The target was a DUF7666 domain-containing protein from Eubacteriales.

Target sequence: MIAYKAFQKNLSCLGFQYKETEWNYTEKAACRKTGFHCAENPLDCLIYYSNPDLAQYCVVEVAGERQEEGDDSKIACTQLRIVRRLTLLELLIEGVAYMLQYPHRRLSKIIQIEKGSPMGGFTVVRGKHPIGKGRKDTILLLIREDIKGNIVNFSVIIIDGKEYVPNVYYDFDGRKAEE

Starting minibinder sequence: MDEVKFELRGREVIIRKVENPNAKPGLATFSVEISEDGEVPGKYVFNGELPSKILEEYSERLKKAKTEEEKYQIFVQMLAELTKFQLFNGPKRN

Predicted complex (target, then binder):
């Protein structure tokens, strides 16, 4: 089973040091209690690890005993292997793919509706006319929906401090939307 | 390019080149249609723009892929290419 996990930069989490190229093992898995924890929805990694300067995001494979909770896509497991490292941008694109594949699943808590402000290193907004702002180096992911709430397109803007400046709302087309 | 059809985790995905009279030379507009799950039929339509050569390369990779995981990874990479293209080419087109 493929899932997503955020680590500290040294590939540790909650005091456990993960091995990058081989399976990691633990005896018991219970959500929010024991075992290795990861997320099926890549965007759920960002709830607690929102700063890409402090986190390493990864695609992981999970196996062994598993426990799942339906409210935040969290998975507890006894076996976990790091498949590859992801940048914040790559994790966000995995999140777009996830939402396209599972359009009826609950949205991640990090998604803002119509209008959004920075959450760590990103601003992710879904809406008919999505607008967002960020701090310098924030990635804006603006996702356009149709009247039924389906994703019909998306755009990515990086607040570079030059073309796109901090604390200014930009729309899907990269135009200033609100002062 | 002809349309590309594949199954991704039980959903039919169709990628088509879309006619765009305002397209710049060397660029292709494409649509991604994904069938909706369940009893009520529906589909999601997503549009994008890529260099024609890149779109054709991803189309061929999708046709040659043998497993669902391979197809998913190619699809995600195609979305990443769309993002890179948007970032490098200035104002976005709608």
């Amino acid at each position: 089973m493929i899932a997503y996990k955020a680590f500290q930069k040294n590939l540790s989490c909650l005091g456990f040091q993960y091995k990058e190229t081989e399976w990691n093992y633990t005896e018991k898995a219970a959500c929010r209690k024991t075992g290795f924890h990861c997320a099926e929805n890549p965007l759920d990694c960002l709830i607690y690890y929102s700063n890409p300067d402090l986190a390493q995001y990864c695609v992981v494979e999970v196996a062994g005993e598993r426990q799942e909770e339906g409210d935040d896509s969290k998975i507890a497991c006894t076996q976990l292997r790091i498949v590859r490292r992801l940048t914040l941008l790559e994790l966000l694109i995995e999140g777009v793919a996830y939402m396209l594949q599972y359009p009826h699943r609950r949205l991640s808590k990090i998604i803002q509706i119509e209008k959004g402000s920075p959450m760590g290193g990103f601003t992710v907004v879904r809406g008919k006319h999505p607008i967002g702002k960020g701090r310098k180096d924030t990635i804006l992911l603006l996702i356009r929906e149709d009247i039924k709430g389906n994703i019909v397109n998306f755009s990515v803007i990086i607040i570079d401090g030059k073309e796109y400046v901090p604390n200014v709302y930009y729309d899907f087309d990269g135009r200033k939307a609100e002062e | 390019m002809d349309e590309v059809k594949f199954e991704l985790r039980g959903r039919e995905v169709i990628i088509r080149k879309v006619e765009n009279p305002n397209a710049k030379p060397g660029l292709a507009t494409f649509s991604v249609e994904i069938s909706e799950d369940g009893e009520v039929p529906g589909k999601y339509v997503f549009n994008g723009e890529l260099p024609s050569k890149i779109l054709e390369e991803y189309s061929e990779r999708l046709k040659k892929a043998k497993t669902e995981e391979e197809k998913y990874q190619i699809f995600v990479q195609m979305l990443a290419e769309l993002t890179k293209f948007q970032l490098f080419n200035g104002p976005k087109r709608n």

All structures and outcomes here reflect how a computational model saw the interface, and none was measured in a laboratory.

## Trial 1: Leu82Arg

Leu82, in the binder's second helix, lay against the target's Phe154. With arginine there, the design came out ahead of the starting one in the prediction and became the reference for the next trial. Arg82 hydrogen-bonded to the target's Asn153 and the backbone of Phe154, suggesting that a long hydrogen-bond donor suited this strand better than a hydrocarbon did.

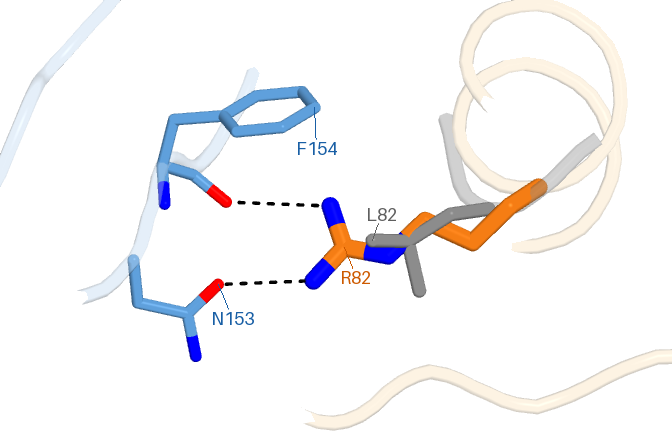
Leu82Arg beside target Asn153 and Phe154, with the old side chain gray, the new one orange and target residues blue. Each close-up shows one of several predicted models, with close polar atoms joined by dashes; the text goes by what most predictions agree on, which may be fewer bonds.

## Trial 2: Val76Ser

In the same helix, Val76 rested on the target's Glu94. Serine left predicted affinity about where it was, and valine stayed. The new hydroxyl bonded to Glu94, but binder Arg82 lost its bond to the target backbone, so gains and losses may have cancelled.

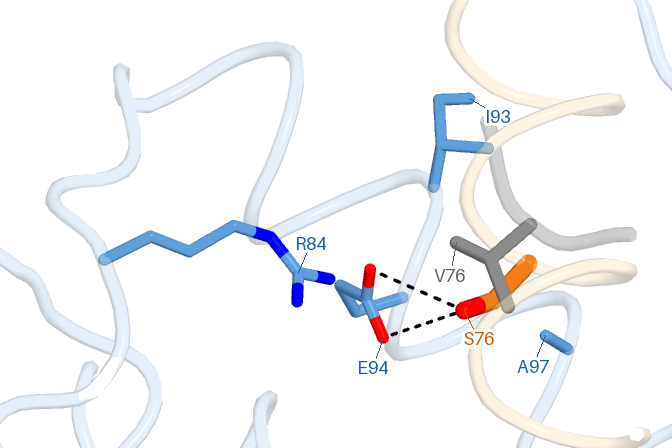
Val76Ser with target Arg84, Ile93, Glu94 and Ala97.

## Trial 3: Ala80Leu

Ala80, a helical turn further along, touched the target's Ile93. Leucine made the modelled interaction stronger and was carried forward. It reached target Leu89 and Glu90 as well as Ile93, probably filling space that alanine had left open. That apparently outweighed a lost salt bridge between binder Lys84 and target Glu90.

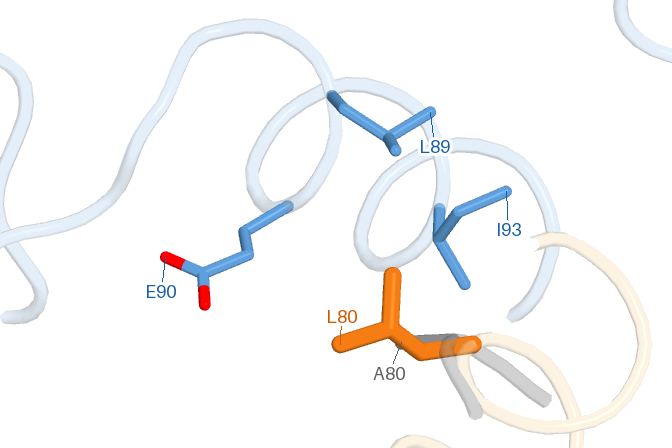
Ala80Leu with target Leu89, Glu90 and Ile93.

## Trial 4: Pro41Ile

Pro41, in the binder's fourth strand, had no consistent contact with the target. Predicted affinity fell with isoleucine, and the substitution was dropped. Ile41 met target Pro103, while binder Tyr44 left target Asn150 and picked up Leu100 and Val152. These contacts did not explain the decline.

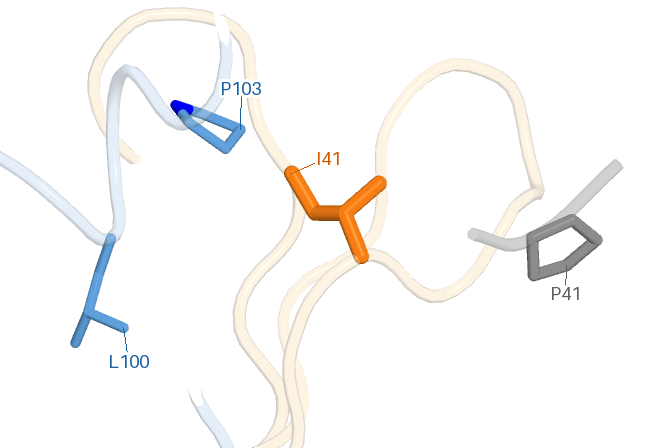
Pro41Ile with target Leu100 and Pro103, the old binder overlaid on the new pose.

## Trial 5: Pro91Leu

Pro91 sat in a loop near the binder's C-terminus, without a regular partner on the target. The leucine variant finished level in the prediction and was not adopted. Leu91 did reach target Ile157 and Asp173, but packing from this loop seemed to add little.

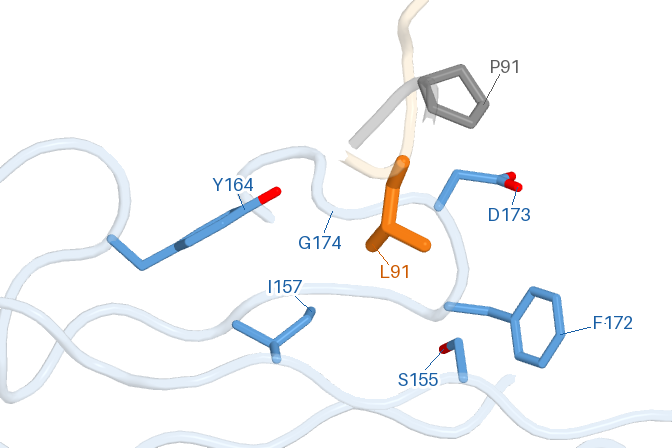
Pro91Leu with target residues including Ile157 and Asp173.

## Trial 6: Arg11Val

Arg11, in the binder's second strand, leaned on the target's Pro103. The modelled interaction hardly changed with valine, so the reference stood. Val11 touched target Gln101 instead, suggesting that a positive charge was dispensable here.

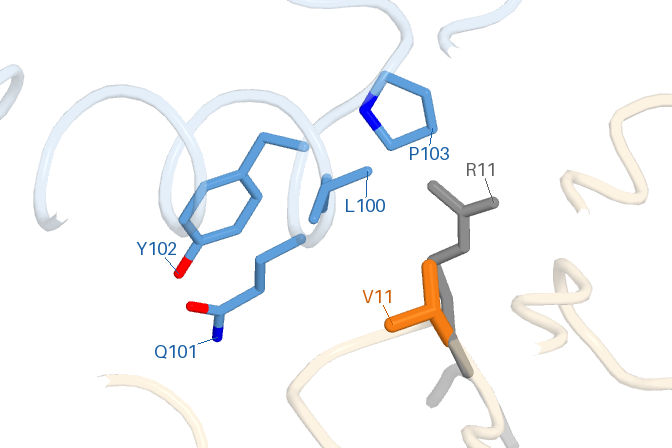
Arg11Val with target Leu100, Gln101, Tyr102 and Pro103.

## Trial 7: Tyr44Val

Tyr44, in the binder's fourth strand, contacted the target's Pro103 and Asn150. Valine raised predicted affinity, giving a new reference. Val44 itself only grazed target Ile151 and Val152. However, binder Val45 now met target Leu100 and formed a backbone-to-backbone hydrogen bond with Asn153, to which binder Asn47 also bonded. A small, strand-favoring residue may have let the binder and target strands pair more closely.

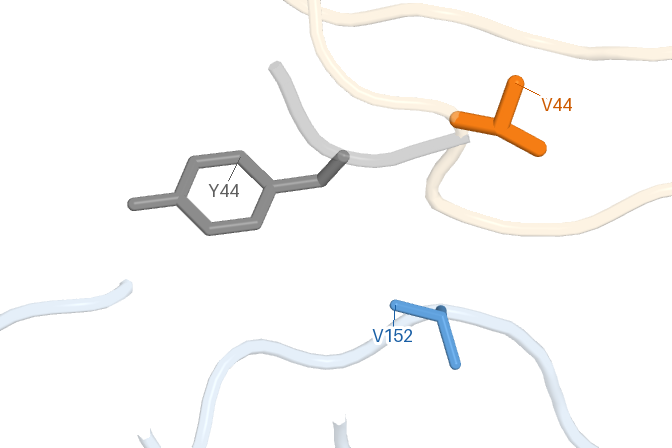
Tyr44Val with target Val152, the old binder overlaid on the new pose.

## Trial 8: Lys43Arg

The binder's adjacent Lys43 just brushed the target's Asn150. Arginine made no clear difference to the prediction and was not kept. It settled against Asn150 and bonded to the backbone of target Ile151, perhaps gaining little over the bonds that water could supply.

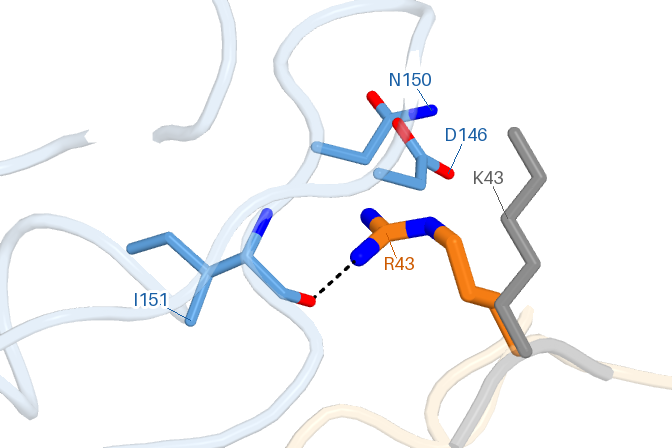
Lys43Arg with target Asp146, Asn150 and Ile151.

## Trial 9: Tyr72Lys

Tyr72, in the binder's second helix, covered the target's Ala97 and Gln101. The lysine variant came out behind in the prediction, so tyrosine remained. Lys72 kept the Gln101 contact and hydrogen-bonded to target Tyr4, but left Ala97. The strand contacts gained in trial 7 also disappeared. The aromatic ring probably helped seat the binder in a way that a flexible, charged chain could not.

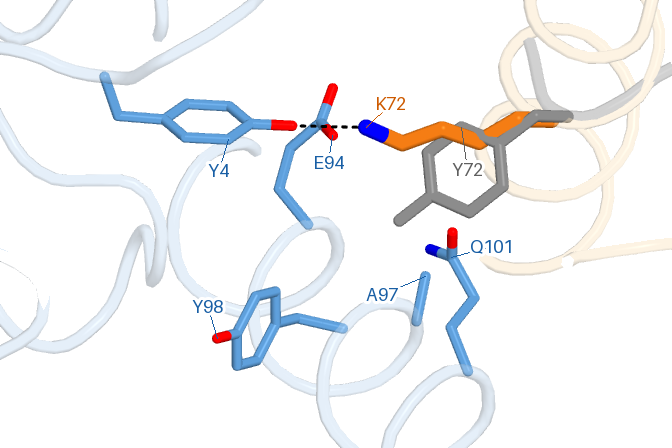
Tyr72Lys with target residues including Tyr4, Ala97 and Gln101.

## Trial 10: Arg82Leu

Binder Arg82 lay against the target's Phe154 and hydrogen-bonded to its backbone and to Asn153. Returning to leucine made the modelled interaction much weaker, and arginine was retained. Leu82 found no lasting contact, and binder Arg11 lost its bonds to the backbone of target Leu100 and Gln101. Together with trial 1, this pointed to Arg82 as a polar anchor for the wider interface.

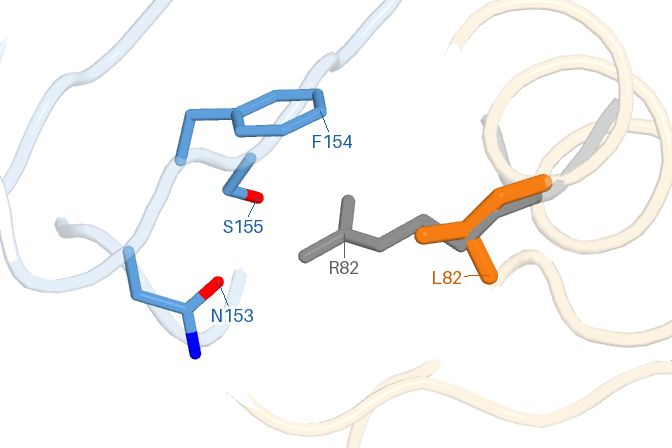
Arg82Leu with target Asn153, Phe154 and Ser155.

## Trial 11: Arg11Phe, Glu36Asn, Arg82Ile and Thr83Asn

In the binder's strands, Arg11 touched target Pro103 and bonded to the backbone of Leu100 and Gln101, while Glu36 bonded to target His104. In its second helix, Arg82 held target Asn153 and Phe154, and Thr83 contacted target Ile93 and Val156. Predicted affinity fell sharply with these substitutions, and none was kept.

The binder shifted on the target. Phe11 rested on target Gln101, Asn36 skimmed target Leu100 and Gln101, Ile82 had no stable partner, and Asn83 bonded to the backbone of target Val156 but left Ile93. Losing Arg82 could have been enough, given trial 10, though the other effects could not be separated.

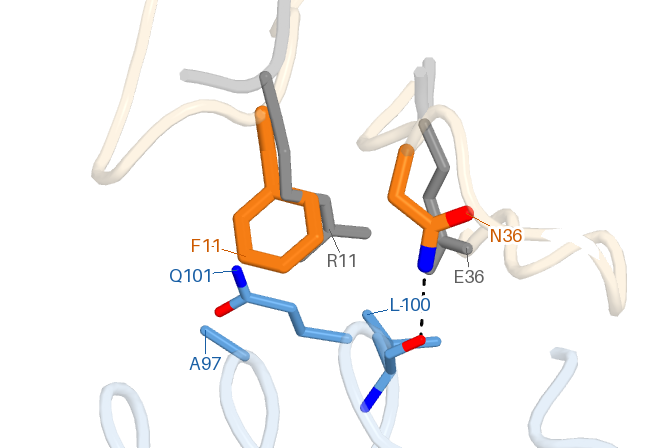
Arg11Phe and Glu36Asn with target Ala97, Leu100 and Gln101, the old binder overlaid on the new pose.

## Trial 12: Pro41Ile, Gly42Ser, Met78Leu and Pro91Leu

None of these binder residues had consistently touched the target: Pro41 and Gly42 in the fourth strand, Met78 in the second helix, or Pro91 in the loop. The combination strengthened the modelled interaction and became the reference.

Ile41 met target Pro103, while Ser42 lay against target Leu100 and hydrogen-bonded to its backbone. Leu78 stayed out of the interface, and Leu91 spread across target Ser155, Ile157, Asp173 and Gly174. In an earlier reference, Pro41Ile alone had been unfavorable and Pro91Leu neutral. The serine's bond was therefore a plausible contributor, but Leu78 or a joint effect could not be excluded.

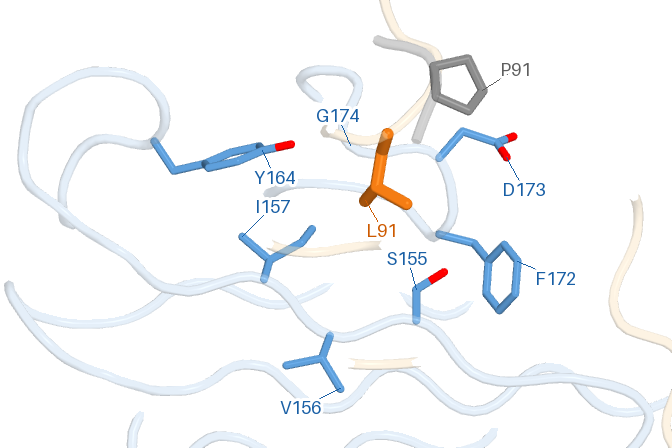
Pro91Leu with target residues including Ser155, Ile157, Asp173 and Gly174, the old binder overlaid on the new pose.

## Trial 13: Leu91Asn

Binder Leu91, lying on target Ser155, Ile157, Asp173 and Gly174, was replaced by asparagine. Predicted affinity held roughly steady, and the reference was unchanged. Asn91 made only glancing contact with target Glu163 and Tyr164, implying that leucine's packing had been worth little.

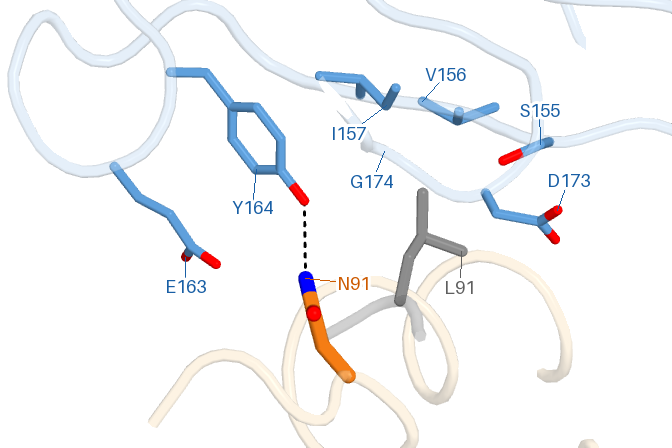
Leu91Asn with target residues including Ile157, Glu163 and Tyr164.

## Trial 14: Leu91Met

Methionine next replaced the same leucine on the patch around target Ile157. The two designs were about even in the prediction, and leucine stayed. Met91 rested on target Tyr164 instead, another sign of a tolerant position.

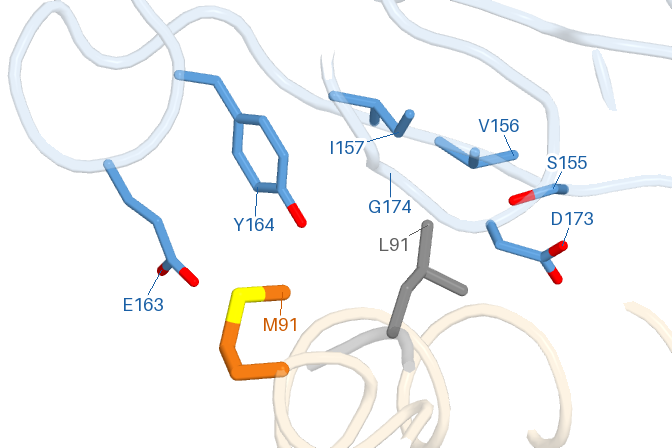
Leu91Met with target residues including Ile157 and Tyr164.

## Trial 15: Leu91Pro

This substitution exchanged Leu91, with its contacts around target Ile157, for the original proline. The modelled interaction remained similar, and the reference kept leucine. Pro91 made no persistent contact, so the gain in trial 12 apparently did not depend on Leu91.

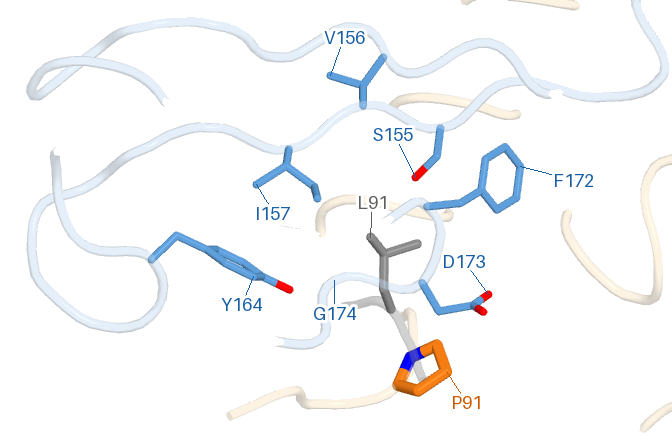
Leu91Pro with target residues including Ser155, Ile157 and Asp173.

## Trial 16: Leu87Ile

Leu87, in the binder's second helix, sat against the target's Val156 and Ile158. Isoleucine neither clearly raised nor lowered predicted affinity and was not adopted. It touched the same residues, suggesting that this hydrophobic patch accepted either shape.

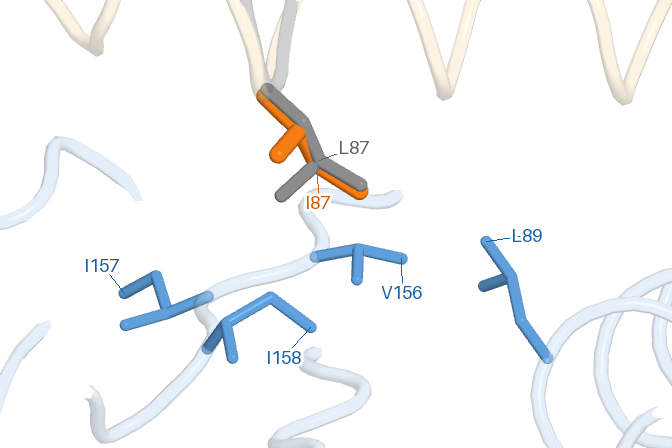
Leu87Ile with target Leu89, Val156, Ile157 and Ile158.

## Trial 17: Ile41Thr, Phe75Pro, Arg82Glu and Gln86Ile

Ile41, in the binder's fourth strand, touched target Pro103. Along the second helix, Phe75 grazed target Ala97, Arg82 bonded to target Asn153 and Phe154, and Gln86 met target Ser155 and bonded to the Val156 backbone. The variant came out far behind in the prediction and was discarded.

None of the new residues held a contact, and the binder moved so that its Leu27, Ala28 and Thr29 met the target's strand at Ser155 to Ile157. Glutamate and isoleucine side chains cannot donate the lost hydrogen bonds, and proline may have distorted the helix, but no single cause was isolated.

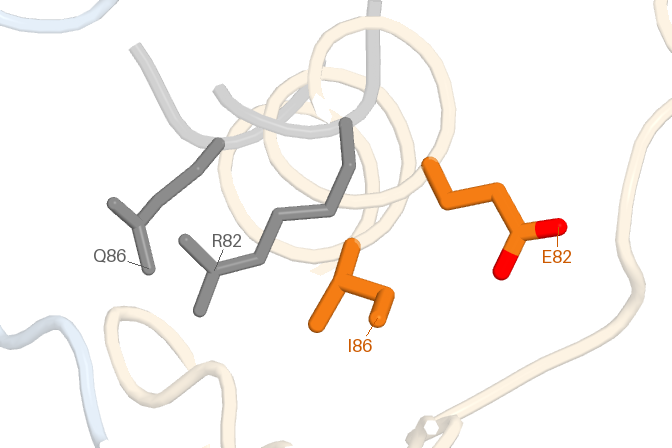
Gln86Ile and Arg82Glu, the old binder overlaid on the new pose, with no target residue near enough to draw.

## What the predictions favored

The best design was the reference from trial 12, far ahead of the start in the prediction. It carried Pro41Ile, Gly42Ser, Tyr44Val, Met78Leu, Ala80Leu, Leu82Arg and Pro91Leu.

Final sequence: MDEVKFELRGREVIIRKVENPNAKPGLATFSVEISEDGEVISKVVFNGELPSKILEEYSERLKKAKTEEEKYQIFVQLLLERTKFQLFNGLKRN

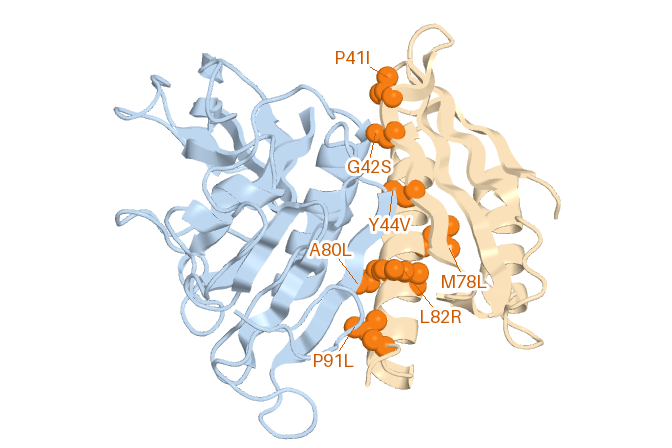
The final complex, with the target pale blue, the binder pale orange and side chains that differ from the start as orange spheres.

The binder's second helix and fourth strand carried most of the modelled interface. The predictions most clearly favored arginine at position 82, donating hydrogen bonds to target Asn153 and the Phe154 backbone. They also preferred leucine to alanine at 80 and tyrosine to lysine at 72, both against the target's helix. At 44 they favored a compact valine, probably because it eased backbone pairing around target Val152 and Asn153. Ile41, Ser42 and Leu78 had support only as a group.

Binder position 87 accepted either leucine or isoleucine, and positions 11, 43, 76 and 91 tolerated the single substitutions tried, with no predicted reward for extra contacts. The predictions argued against making Pro41Ile alone, against combinations that stripped the helix's hydrogen bonds to the target strand, and above all against giving up Arg82.